# A helical minibinder against a bacterial FCP1 homology domain

The starting design is a 92-residue minibinder that meets its target, a bacterial FCP1 homology domain-containing protein, with three helices and a loop. Every structure and effect here is a prediction, and none rests on a binding measurement.

Target sequence: MFRFCPVNMRWLHPYSSPWEQIPFVFLDVDETLVHTSKENISNVNEKFSIAMFPGHNVYVRPHAPQLMRYMVERVKRGEIKLGFWSAGSLPYVHQVIHALFDISGCFDYARYVSTVVSREATYFSNGNYIKTLDLVTYPNTLLIDDNPIHMTHIGNYGRVLLIKPFTGKCLHDKELVSVMHMLDRKYGWYPLRGI

Starting binder sequence: KSDEEYNKLYKELRKDLKKVLKKAKSKDELVKEARKVKKKYIKKSGDPDFLKGPRGALTEEDKNEMINKVYSLKQQGEITAAKRLLNVVIYD

Predicted complex (target, then binder):
């Protein structure tokens, strides 16, 4: 006679616990997705202007449109929540992310972006503005950012994916492709085809 | 609605907003007519969240400053820039 425990593993898998909450991924904007400068930089994939910053060009990091499509797909699958956290003003940030999603072909981006966080949510410490993930009321968070200062905050330990800063001039920049690979590995996702 | 159906609605919306932008004779007219276009497309979409922004969306003060800039750009003949900014401001 089989002696098998009839209780399945349901309480280990299907319930909503903090360990099973989908990650809330925050993207930095400047030097992560774009580089905004008065300088005229040659040999770039794409650039645009924004009305609230006359005389500036916004240079698009290689693969930033692909990353936007990737993030939207992960949101659609219920695999992440997506936000943006910038030290810039809300009018600036909204213009930049709107343009990035337009370039990416996702015109209904607002349905897939849970929040946009500006400089007012940073904490000033020792001459630096820190994006404090421990003050976010959502427990499973990740910040993708070029600024190593965020890794020095104890409330951010293990929650920052540090990337190289984008300065507008490297056509062979694969950093955002590496981000997608690292996220797939970290969360055990199968790669998205045709993104 | 499919992504293709939403994309068609956004393209039509932006075309109608461009017409409003070119036709408006004052900031107040621009705001009034843009709101009419917004309402039309929310209804046509069947989705009350069609143009909802994310949490941390632009404040009413931010939107007012941006709409002032939209109208200023229109008066300067910078229609492409004005249109791009209006497309940002239209979200709730």

Binder helix 1 lies against target F107 and D108 and forms salt bridges with target K76 and D102. The binder loop around P54 and R55 runs along the target strand containing T115 and V116. Binder helices 3 and 4 cover target A51 and M52 and, with L58 from the loop, the target helix bearing L90, P91, H94, Q95 and H98.

Each variant is made from, and compared with, the incumbent, the leading design at that point.

## The binding loop and its flanks

The first change is L58F. Binder L58 rests against target L90, P91 and H94. The variant is predicted to weaken binding. The pose shifts, F58 lies against target H94, Q95 and H98, and binder R55 loses its backbone hydrogen bond to target S114. The ring probably does not fit where leucine sat, and moves the loop as it settles elsewhere.

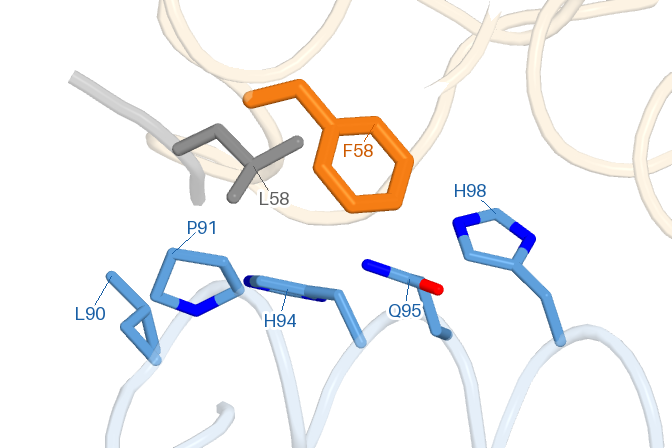
L58F beside target L90, P91, H94, Q95 and H98, with the old side chain in gray, the new one in orange and target residues in blue. Each close-up shows one of several predicted models, with close polar atoms joined by dashes; the text counts only contacts that most of the models share.

The next variant combines K11R, where the binder's lysine leans on target F107, with L58K at the same leucine. Predicted binding weakens sharply, and no reliable pose emerges. Lysine to arginine is conservative, so a charge on the largely nonpolar patch under position 58 is the likelier cause, though the pair cannot prove it.

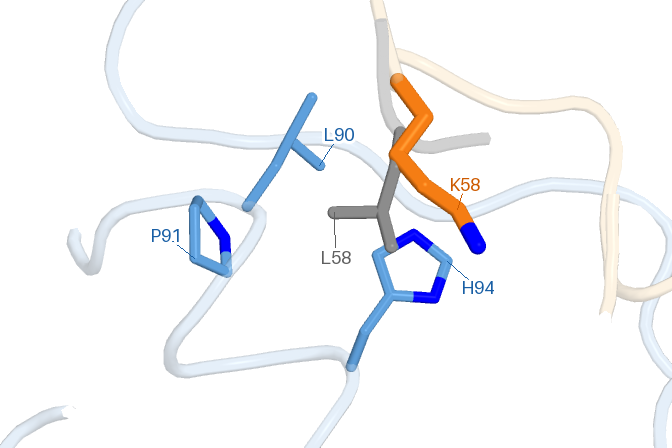
L58K, overlaid on the incumbent's pose, with target L90, P91 and H94.

R55W and Y91D come together. Binder R55 lies along target T115, and its backbone hydrogen-bonds to target S114, T115 and V116. Binder Y91 touches target H98 and A110 and hydrogen-bonds to the backbone of target F107. The pair is predicted to weaken binding greatly, leaving the binder's placement uncertain. Tryptophan may disturb the loop, or aspartate may be a poor substitute for a ring so near the acidic target D108.

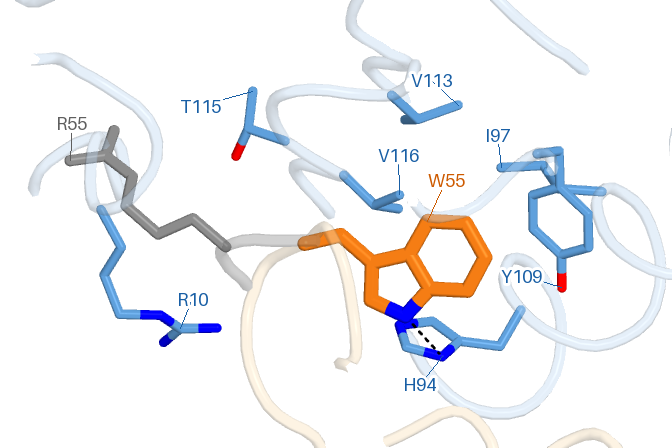
R55W among target residues including H94, V113, T115 and V116.

## Helices 3 and 4 near target S49 to M52

L73F enlarges a residue of binder helix 3 that only grazes target A51. This single change is predicted to weaken binding severely, and the complex cannot be modelled with confidence. So faint a contact does not explain the result; perhaps the ring crowds the target or the binder's own helices.

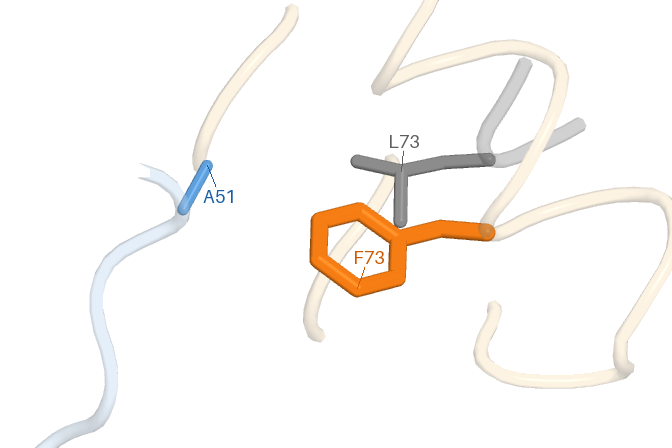
L73F beside target A51.

A81L enlarges a residue of binder helix 4 that has no consistent contact with the target. The change is predicted to strengthen binding greatly, and the variant becomes the incumbent. L81 reaches target S49 and I50, probably burying nonpolar surface that alanine is too short to cover.

Distant contacts rearrange too. Binder D3 replaces binder D47 as the salt-bridge partner of target R111, and the backbone of target F107 now hydrogen-bonds to binder R14 instead of Y91.

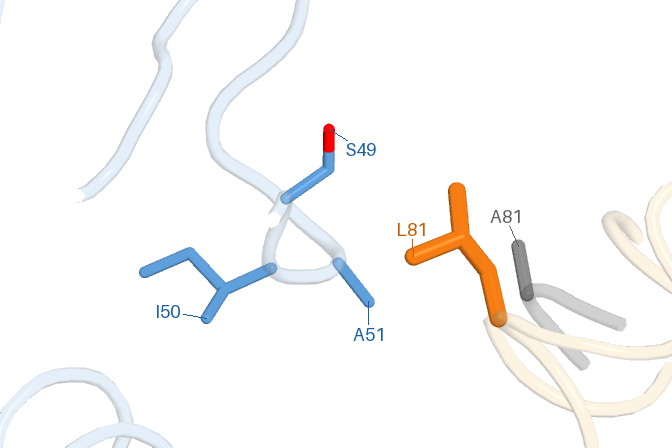
A81L with target S49, I50 and A51.

## The loop at the target strand

P54V and R55F alter adjacent binder residues. P54 nestles among target H94, Y109, A110, V113, T115 and V116, while R55 makes its backbone bonds and touches target W11 and T115. A large weakening of binding is predicted, with no dependable pose. Proline restricts the backbone, so replacing it while adding a bulky neighbor may upset the geometry needed to pair with the strand.

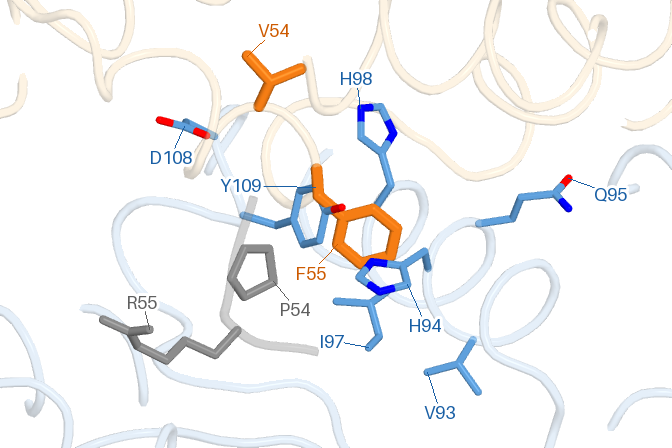
P54V and R55F, overlaid on the incumbent's pose, near target H94, H98 and Y109.

R55H changes the same arginine, together with E65V, where the binder's glutamate just brushes target M52. Predicted binding is essentially unchanged, and the incumbent stays. H55 gives up target W11 but keeps the backbone bonds and the contact with T115, while V65 remains peripheral. Position 55 seems to work mainly through its backbone, which histidine can supply as well as arginine.

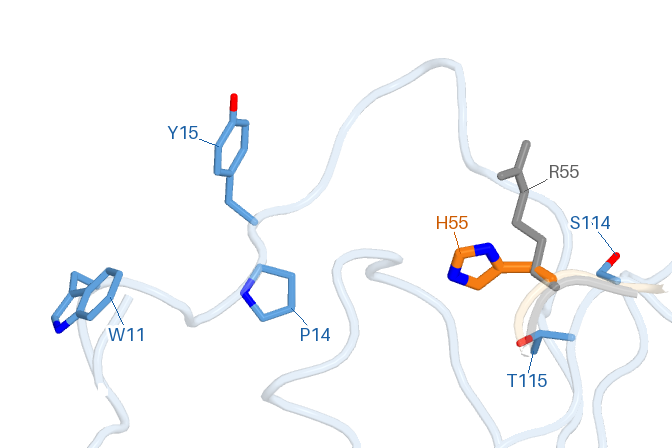
R55H with target W11, P14, Y15, S114 and T115.

## Around target F107 and M52

N7D puts a charge where the binder's asparagine lies against target F107. It is paired with L73F, at the leucine that skims target A51. The variant is predicted to bind much more weakly and has no trustworthy pose. L73F did the same alone in the starting design, so little can be learned about aspartate at position 7.

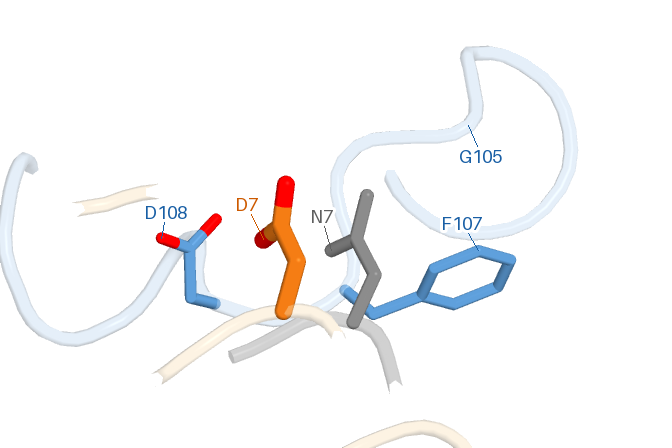
N7D near target G105, F107 and D108.

M66F and Y91K follow. Binder M66 sits between target M52 and P91, and binder Y91 now hydrogen-bonds to target D108 and lies against Y109 and A110. Together the changes are predicted to weaken binding drastically, and no convincing complex forms. A rigid ring may not fit where flexible methionine does, and lysine lacks tyrosine's flat face. Both variants that replace Y91 lose the pose, but each carries a second change.

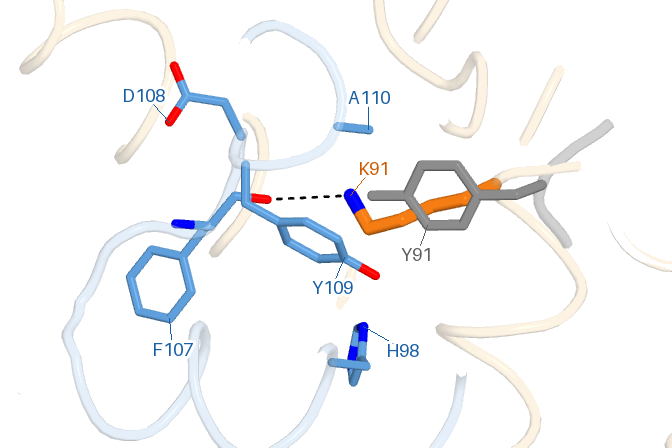
Y91K with target H98, F107, D108, Y109 and A110.

## Helix 4 at target S49

R84N shortens a binder side chain that hydrogen-bonds to the backbone of target S49. The prediction is stronger binding, and this variant takes over as incumbent, with both A81L and R84N. N84 makes no lasting target contact, and binder R14 loses its bond to the backbone of target F107, so the contacts do not explain the gain. Possibly, holding a long, charged side chain beside L81 costs more than its hydrogen bond returns.

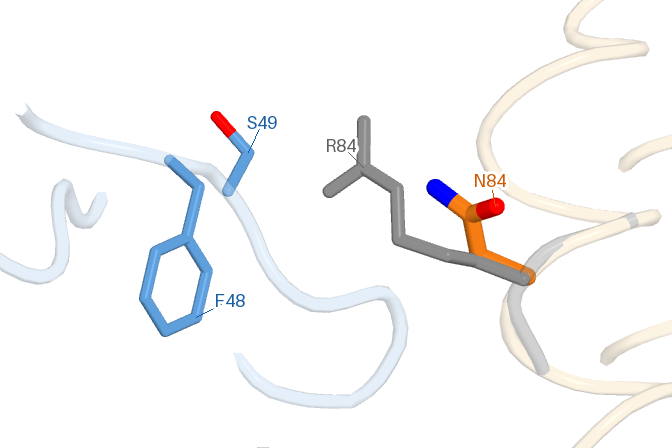
R84N beside target F48 and S49.

## Loop positions 53 and 54

P54V is now tested alone, replacing the binder proline that spans target H94, Y109, A110, V113, T115 and V116. It is predicted to weaken binding. Valine loses H94 and Y109, and binder R55 loses its backbone bond to target S114. Proline therefore appears both to fill this hollow and to align its neighbor. The effect is milder than that of the earlier pair, suggesting that R55F added to the damage there.

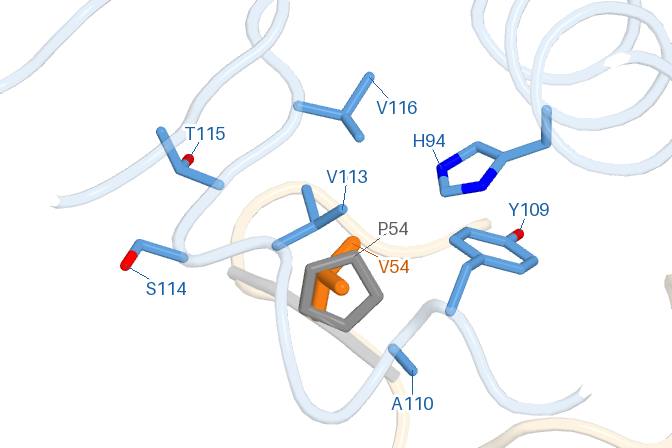
P54V with target H94, Y109, A110 and V113 to V116.

N7K and G53E are combined next. Binder N7 touches target F107 and hydrogen-bonds to R111, while binder G53 makes only glancing contact with target A110. Binding is predicted to weaken. K7 gives up both partners and merely grazes target G105. E53 hydrogen-bonds to target H94 and Y109, but binder P54 loses H94 and binder R14 loses its bond to target H98. The new bonds may simply displace existing contacts, although either change could be responsible.

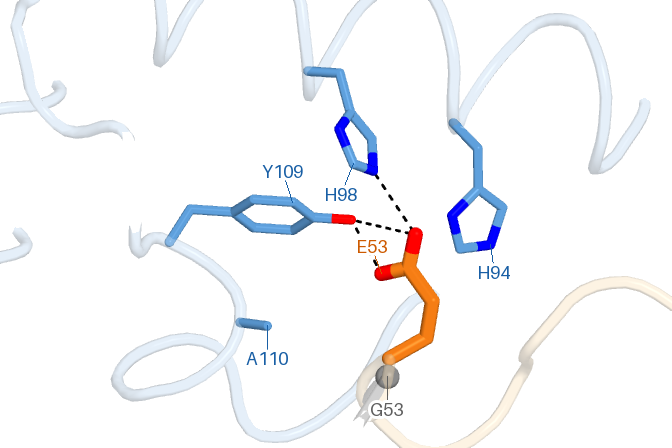
G53E with target H94, H98, Y109 and A110.

## Helix 3 and the N-terminus

K1M and K69E remove two binder lysines. K1 has no regular partner on the target, and K69 lies against target M52. This pair is predicted to strengthen binding and is carried into a new incumbent. M1 stays clear of the target, and E69 still touches M52. Binder Y6 gains a hydrogen bond and close contact with target D108, while binder N7 leaves target F107. Lower positive charge or a small adjustment of helix 1 might help, but neither change can be credited separately.

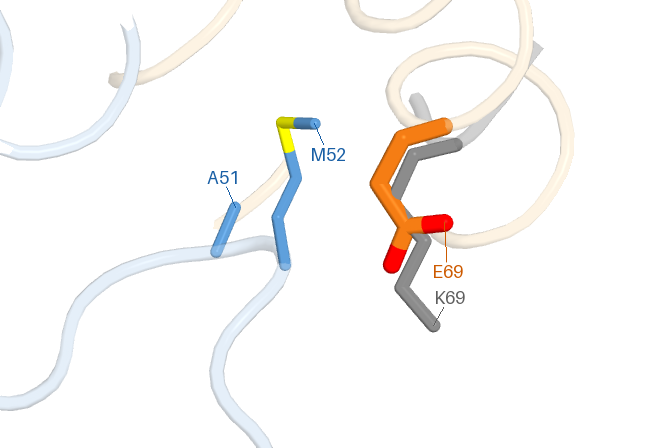
K69E beside target A51 and M52.

D62E lengthens an acidic binder residue that rests on target P91. Predicted binding holds about level, so the change is not kept. E62 makes the same contact, suggesting that the extra methylene has room but nothing more to reach.

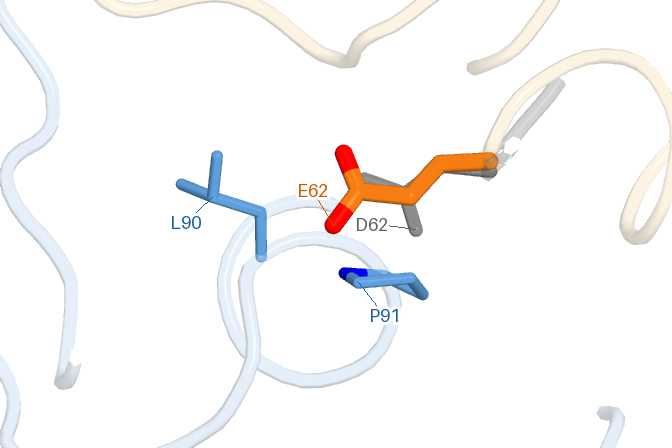
D62E with target L90 and P91.

## Along the binding loop

G53A adds a methyl group to the binder glycine at the fringe of target A110. No appreciable change in binding is predicted, and the incumbent keeps glycine. A53 hardly touches A110 either, and binder P54 loses contact with target H94. A small side chain seems tolerable here without offering anything.

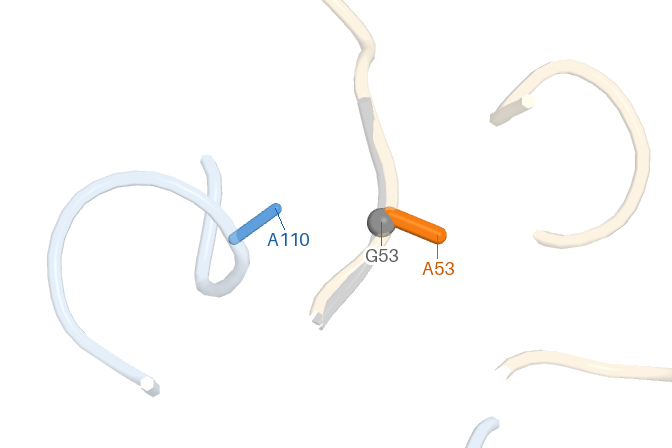
G53A beside target A110.

L58Q and E69L replace the binder leucine on target L90, P91 and H94 and the binder glutamate on target M52. The variant is predicted to weaken binding substantially. Q58 keeps only faint contact with the leucine's partners, L69 moves to target A51, and binder M66 also loses M52. A polar amide probably covers the patch at position 58 poorly, consistent with the other replacements there, though E69L may share the blame.

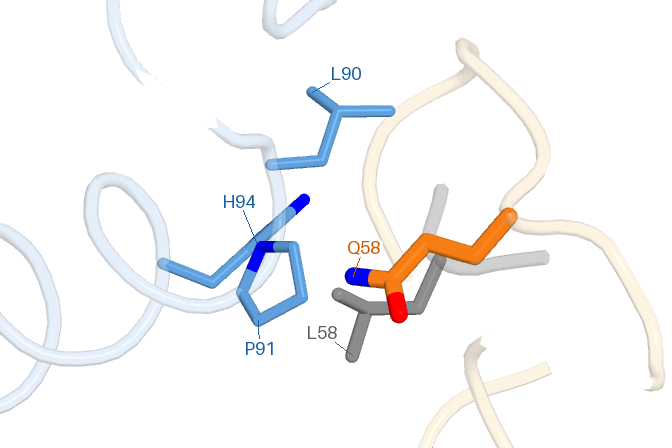
L58Q with target L90, P91 and H94.

R55T shortens the binder arginine that touches target W11 and T115 and pairs its backbone with the strand. Binding is predicted to stay much the same, and the incumbent stands. T55 loses W11 but preserves the backbone bonds, adding hydrogen bonds to target T115 and the backbone of S114. As with histidine, the backbone pairing appears to matter more than the side chain.

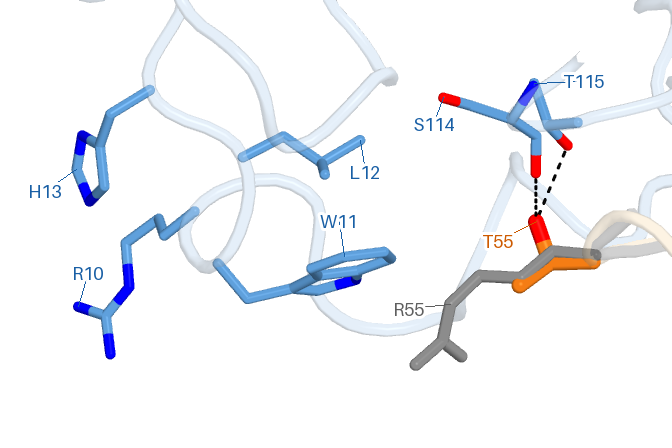
R55T with target W11, S114 and T115.

## What this target asks of a binder

The best design overall carries K1M, K69E, A81L and R84N. It has a confidently modelled interface and is predicted to bind much more strongly than the starting design.

Final binder sequence: MSDEEYNKLYKELRKDLKKVLKKAKSKDELVKEARKVKKKYIKKSGDPDFLKGPRGALTEEDKNEMINEVYSLKQQGEITLAKNLLNVVIYD

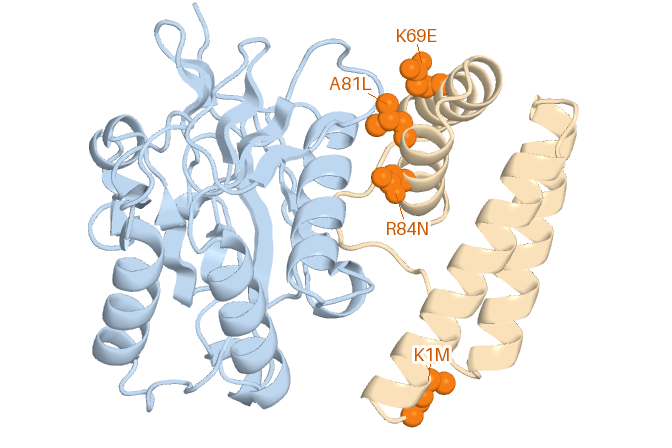
The final complex, with the target in pale blue, the binder in pale orange and side chains that differ from the start as orange spheres.

The predictions favor a loop whose backbone pairs with target S114 to V116, with proline at binder position 54 and leucine at 58 against target L90, P91 and H94. Position 55 accepts arginine, histidine or threonine, and 53 accepts glycine or alanine.

On binder helix 4, they favor leucine at 81, reaching target S49 and I50, and asparagine over arginine at 84. Binder L85 and V88, never varied, extend the nonpolar contact across target A51, M52, H94, Q95 and H98. M66 and Y91 are worth retaining, and glutamate at 69 with methionine at 1 is favored, although all these were changed only in pairs. Either acidic residue serves at 62.

Helix 1 completes the modelled interface, with binder Y6, Y10 and K11 covering target F107 and D108. Binder D3 forms salt bridges with target K76 and R111, and binder R14 with target D102.

The predictions argue against phenylalanine at binder positions 58 and 73 and valine at 54. Less directly, they discourage polar or charged residues at 58 and tryptophan or phenylalanine at 55. Extra hydrogen bonds are no guarantee of progress here: the largest predicted gain comes from a nonpolar side chain reaching target surface that a smaller one missed.